Shaping a minibinder against a sterol carrier family protein

The starting design is a 63-residue helical minibinder, set against a sterol carrier family protein from Rhodobacterales, or possibly one domain of it.

Target: MTDPFLDMATAELLTRLKDVEFEKSVSMRVSDVGNIFILGHDAQVSDARADAAVIASQETFTKILHGELHPMKAVMFGKLKIVGDAKTAMKFGSLFG

Starting design: ILELVEEFIEYQKNSKDPIVQKTVRKLTRIVDAFKKGKISGAQLFEQSFLSLVDQQRALRAAQ

In silico complex, binder last:
């Protein structure tokens, strides 16, 4: 059973990935909900390990997806944690900024 | 982006934490370079973002 938030977020990511290719993988880790794996032009619900992880609550990712919170501001205030390859995480964040 | 980075600089410029002070100095230089036309808006974003990630990791390591 997949969480509706993860399904919606995956669909949003796929739209944004049409023009952006990731050579290194990203794990979008939604605290207490689940994880999305991103590589190339694809996104899928998966717990796979990735080159970079971006970690936040569902509330934080919702605000980022809706353009209500800039990813850089989320990092500033401790709402978004970056693990692994920082440049890849930055590229992932740029999908939303 | 510029306004967000400048807001961070202003709010943190009086911090006593050397990790935060180092980040403020880096961001100030990045903003100055952008205003002088030495770097693009994309470079402003990238360099500022990476500086903030460095701060996040340094603050975590100091705990």
């Amino acid at each position: 059973m997949t969480d509706p938030f993860l399904d919606m977020a995956t669909a949003e990511l796929l739209t944004r990935l049409k023009d952006v290719e990731f050579e290194k993988s990203v794990s979008m880790r939604v605290s207490d909900v689940g994880n999305i794996f991103i590589l190339g032009h694809d996104a899928q619900v998966s717990d796979a390990r990735a080159d970079a992880a971006v970690i936040a609550s569902q509330e934080t990712f919702t605000k980022i997806l809706h353009g209500e919170l800039h990813p850089m501001k989320a990092v500033m205030f401790g709402k978004l944690k970056i693990v692994g390859d920082a440049k890849t995480a930055m590229k992932f964040g740029s999908l939303f900024g | 982006i510029l306004e967000l980075v400048e807001e961070f600089i202003e709010y943190q410029k009086n911090s006593k934490d050397p990790i935060v002070q180092k980040t403020v100095r880096k961001l100030t230089r990045i903003v100055d370079a952008f205003k002088k036309g030495k770097i693009s808006g994309a470079q402003l974003f990238e360099q500022s973002f990476l500086s903030l990630v460095d701060q996040q990791r340094a603050l975590r390591a100091a705990q």

The binder's third helix supplies most of the interface, laying F45, F49 and L52 across a greasy patch around the target's M72, M76 and M90. Farther along, the binder's Q56 and R57 hydrogen bond to target backbone, while its first helix rests against the target's H70, K73 and M76. Every structure and outcome here is computed, and nothing has been measured.

Each design changes binder residues in the current lead, initially the starting design.

Problem: The binder's I1 touches the target's H70 and M72, while E46 meets M90 and forms a salt bridge with K87. Is I1Y+E46Q predicted to improve on the current lead?

Solution: No, it is a step backward. The tyrosine adds a hydrogen bond to H70, but neutral glutamine loses the salt bridge, which may outweigh that gain.

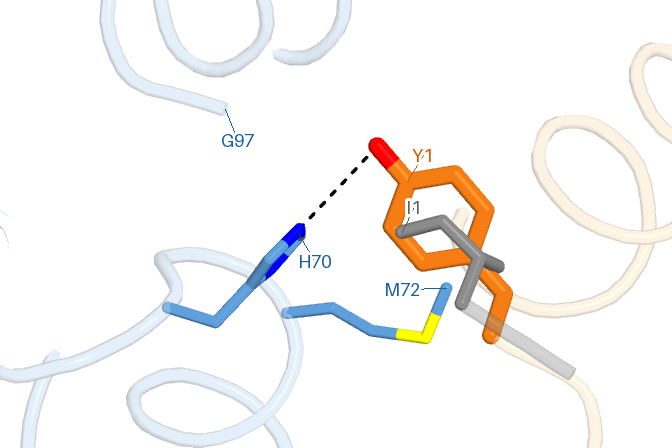
I1Y near the target's H70 and M72, with the old side chain gray, the new one orange and target residues blue. These views use one predicted model apiece and draw its polar contacts as dashes; the text goes by what most predictions agree on, which may be fewer bonds.

Problem: The binder's F49 nestles among the target's M72, V75 and M90. True or false: F49Y boosts predicted affinity.

Solution: False; it stays level. Of those partners, tyrosine keeps only M90, so the contacts alone do not explain the tie.

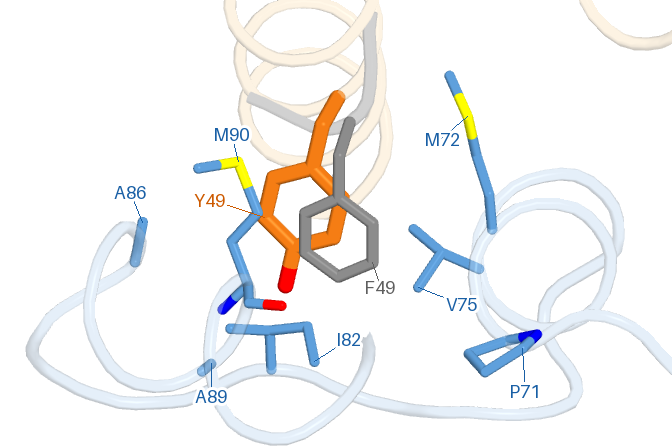
F49Y among target residues including M72, V75 and M90.

Problem: The binder's E46 pairs with the target's K87, and V53 touches the target's I82. Is E46W+V53I positive, negative or null for predicted affinity?

Solution: Negative, most likely. Isoleucine also reaches the target's A86 and M90, but the salt bridge disappears and the binder's L50 shifts from A86 and K87 to M90. Either the lost charge or the rearrangement could be responsible.

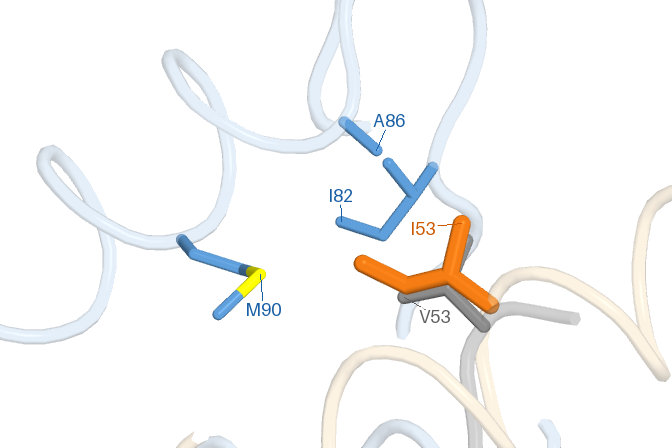
V53I beside the target's I82, A86 and M90.

Problem: The binder's L50 leans on the target's A86 and K87. Should we expect L50Q to beat the current lead?

Solution: No, they come out roughly equal. Glutamine only grazes A86, suggesting that the leucine's contacts contribute little.

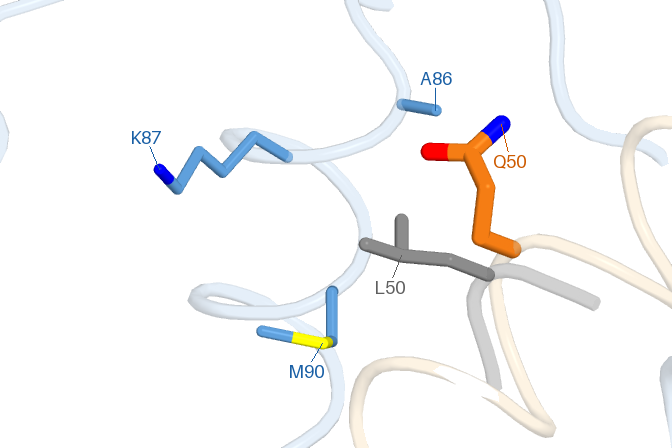
L50Q beside the target's A86, K87 and M90.

Problem: The binder's I1 meets the target's H70 and M72, and its L4 spans H70, K73 and M76. True or false: I1W+L4V raises modelled affinity.

Solution: False; it falls. Tryptophan keeps the same partners, while valine trades H70 and M76 for M72. The shorter side chain may fill its space poorly, though neither change is tested alone.

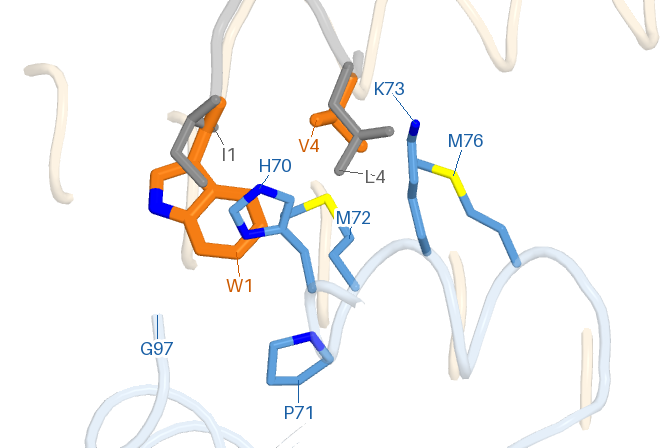
I1W+L4V near the target's H70, M72, K73 and M76.

Problem: The binder's F45 lies against the target's H70, M90 and S94, and R57 hydrogen bonds to the target's backbone at G84. How does F45Y+R57K rate for predicted affinity?

Solution: Most likely positive, and this becomes the current lead. Tyrosine settles against the target's M72 and M90, while lysine preserves the backbone bond. Aromatic rings suit methionine neighbors, but either change could supply the gain.

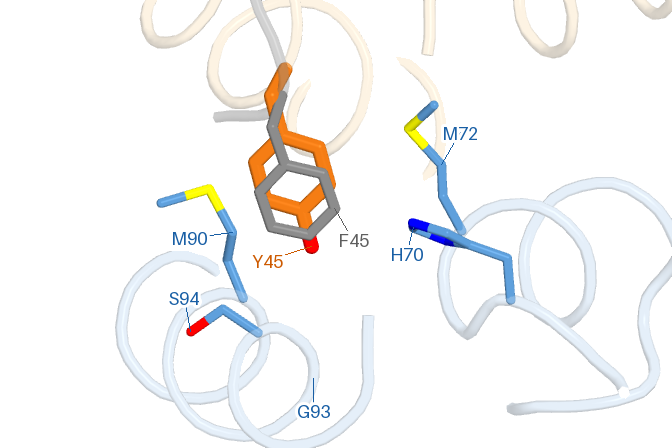
F45Y among the target's H70, M72, M90 and S94.

Problem: The binder's F49 now contacts the target's M72, V75, A89 and M90, and its L52 touches M72 and M76. Is F49W+L52D a predicted improvement?

Solution: No, it is a large step backward, and the binder cannot be placed reliably on the target. Tryptophan may be too bulky, and burying a charged aspartate among methionines is probably costly.

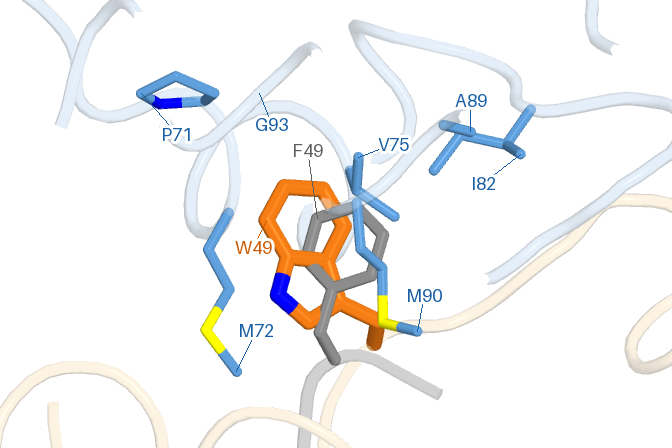
F49W with target residues including M72, V75, A89 and M90.

Problem: In the current lead, Y11 touches the target's F77, while the binder's S51 has no consistent partner. True or false: Y11A+S51A strengthens predicted binding.

Solution: False; it holds steady. Neither alanine engages the target, and the E46 salt bridge, absent from the current lead, returns. The F77 contact seems dispensable.

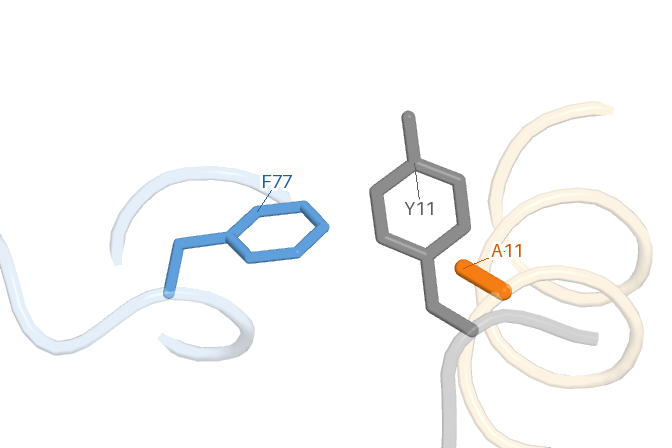
Y11A beside the target's F77.

Problem: The binder's F8 rests on the target's M76, and its Y11 on F77. Is F8I+Y11L positive, negative or null for computed affinity?

Solution: Positive, most likely, and both changes carry forward. Isoleucine reaches the target's M72, K73 and M76, while L11 and the binder's Q12 also meet M76. Although I1 loses contacts, the smaller side chains may let the first helix fit more snugly.

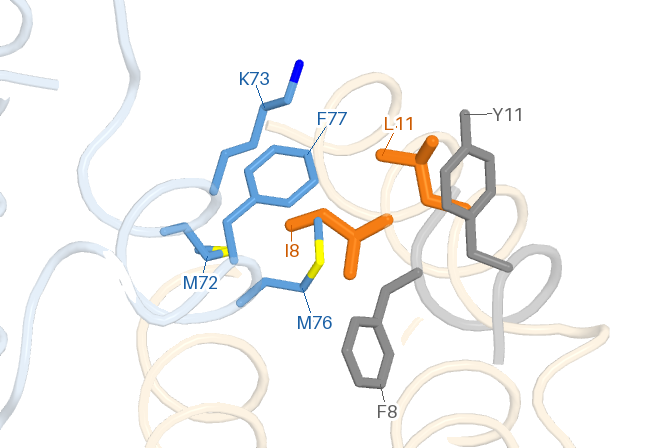
F8I+Y11L near the target's M72, K73, M76 and F77.

Problem: The binder's I8 spans the target's M72, K73 and M76. Its R60 lies against the target's similarly charged K81 and hydrogen bonds to the I82 backbone. Is I8V+R60P expected to do better?

Solution: No, it does far worse. Valine retains only M76, proline makes no lasting contact, and the binder's Q56 and K57 each lose a backbone bond. Proline probably distorts the helix, and valine's shorter reach may add to the cost.

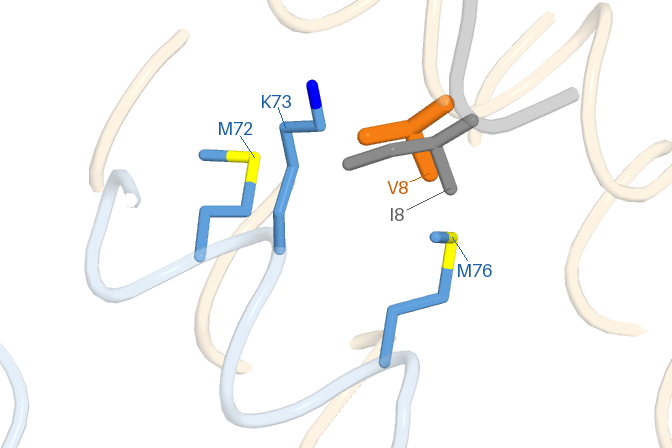
I8V beside the target's M72, K73 and M76.

Problem: The binder's D17 sits in a loop without a regular target partner. True or false: D17S increases predicted affinity.

Solution: False; it stays about the same. Serine makes no stable contact either, consistent with a position outside the interface.

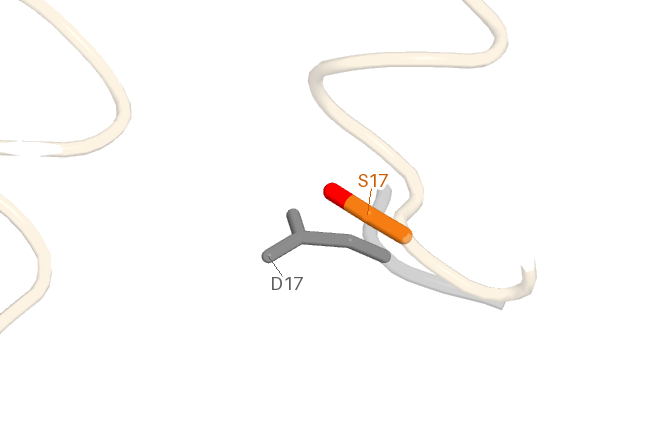
D17S, with no target residue near enough to draw.

Problem: The binder's L4 contacts the target's H70, M72 and K73, and its L52 meets M72 and M76. How does L4Q+L52N rate for modelled affinity?

Solution: Strongly negative, most likely. Glutamine keeps only H70, and asparagine merely brushes M72, V75 and M76. Polar amides appear to be poor substitutes for leucine on this greasy surface.

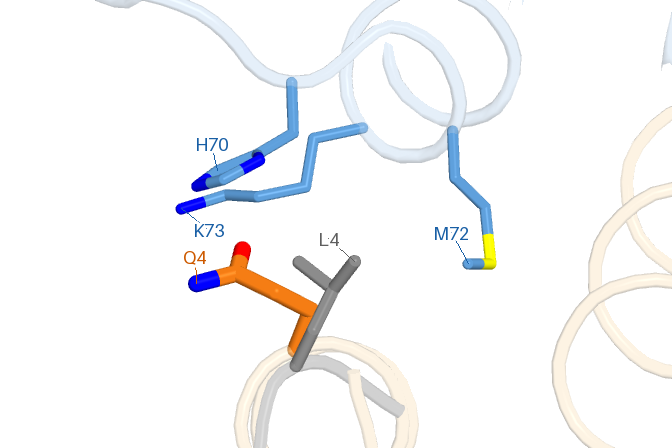
L4Q beside the target's H70, M72 and K73.

Problem: The binder's Q12 touches the target's M76, while Q56 hydrogen bonds to the target's backbone at V75, L80 and I82. Is Q12V+Q56W predicted to overtake the current lead?

Solution: No, it falls far behind. Valine still touches M76, but tryptophan turns toward the target's M76, F77 and G78, bonding to the V75 and M76 backbone. Losing the L80 and I82 bonds is a likely cause, since glutamine's side chain can both donate and accept hydrogen bonds, while tryptophan's only donates.

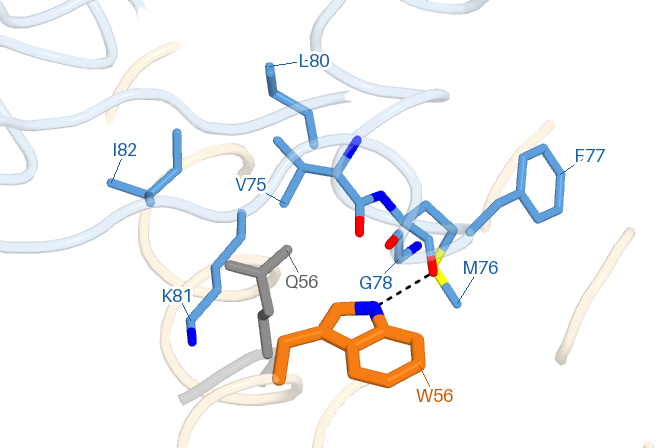
Q56W among target residues including V75, M76, F77, L80 and I82.

Problem: V31, in the binder's second helix, has no sustained target contact. True or false: V31A lifts computed affinity.

Solution: False; it remains level. Alanine also stays out of the interface, which probably explains the tolerance.

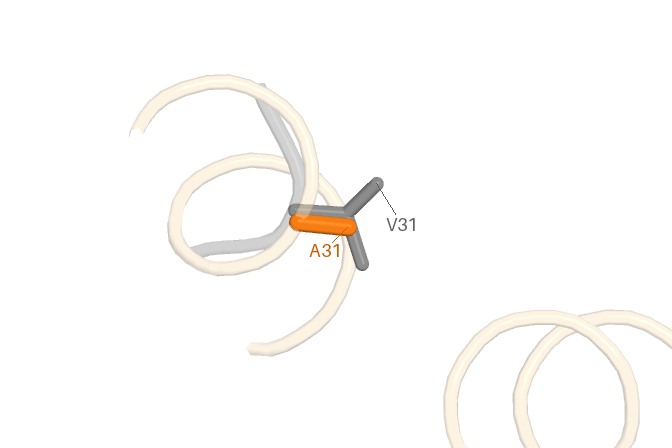
V31A, with no target residue close enough to show.

Problem: The binder's I8 touches the target's M72, K73 and M76, and its L50 meets A86 and K87. Is I8F+L50F positive, negative or null for predicted affinity?

Solution: Negative, most likely. F50 keeps the same partners, but F8 holds only M76, which the binder's L11 and Q12 both lose. This again suggests that a ring at position 8 hinders the first helix's fit.

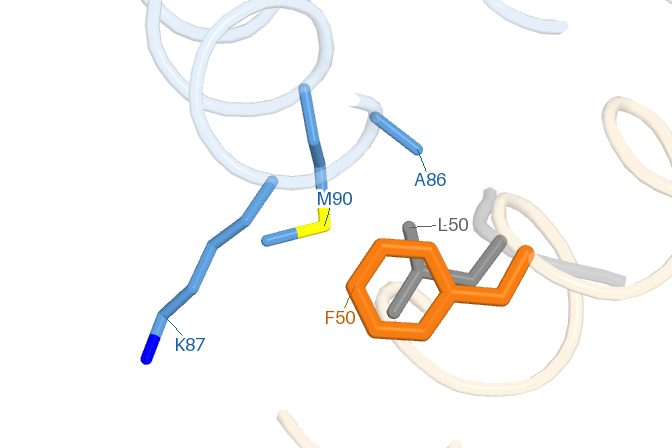
L50F beside the target's A86, K87 and M90.

Problem: At the binder's tip, I1 now only skims the target's H70. Is I1M predicted to be an improvement?

Solution: Yes, and it becomes the current lead. Methionine reaches the target's M72, perhaps because it is longer and more flexible. The binder's Y45 also leaves H70 and gains a hydrogen bond to the target's M90 backbone, which may help.

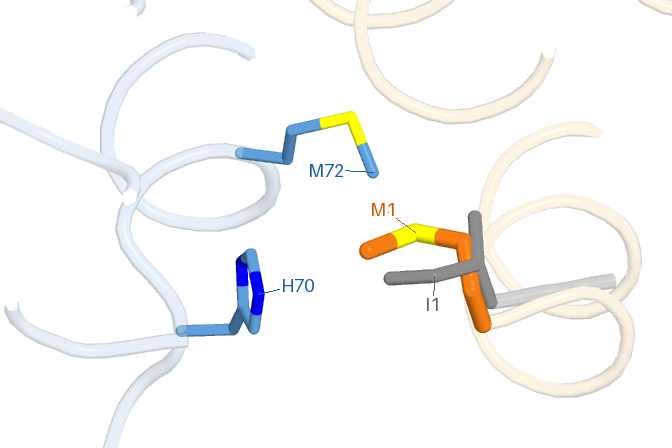
I1M beside the target's H70 and M72.

The best design overall carries I1M+F8I+Y11L+F45Y+R57K. It ranks far above the start, and its interface is predicted with confidence.

Final design: MLELVEEIIELQKNSKDPIVQKTVRKLTRIVDAFKKGKISGAQLYEQSFLSLVDQQKALRAAQ

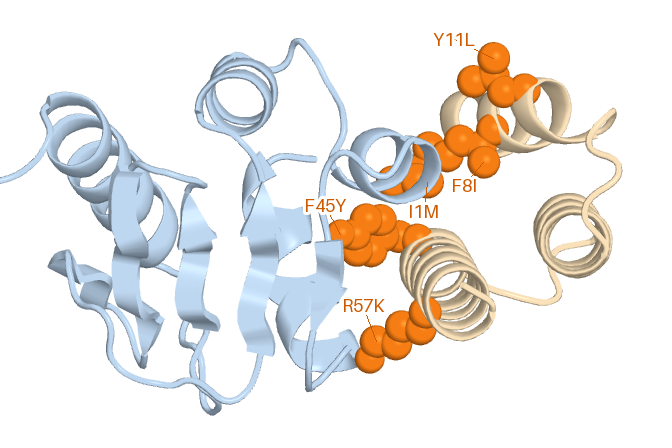
The final complex, with the target pale blue, the binder pale orange and side chains that differ from the start as orange spheres.

Against this target, the predictions favor a binder that covers M72, M76 and M90 with well-fitted hydrophobic side chains. On the binder, that means methionine at position 1, leucines at 4 and 52, isoleucine at 8 alongside leucine at 11, and aromatic rings at 45 and 49. They also favor hydrogen bonds to the target's exposed backbone, made by glutamine at 56, lysine or arginine at 57 and arginine at 60. Glutamate at 46 looks worth keeping, although its salt bridge comes and goes and is absent from the final model.

Binder positions 17, 31 and 50 each tolerate the single change tried there. The things to avoid, all inferred from paired changes, are polar or charged replacements at 4 and 52, valine at 4 or 8, tryptophan at 46, 49 or 56, and proline at 60.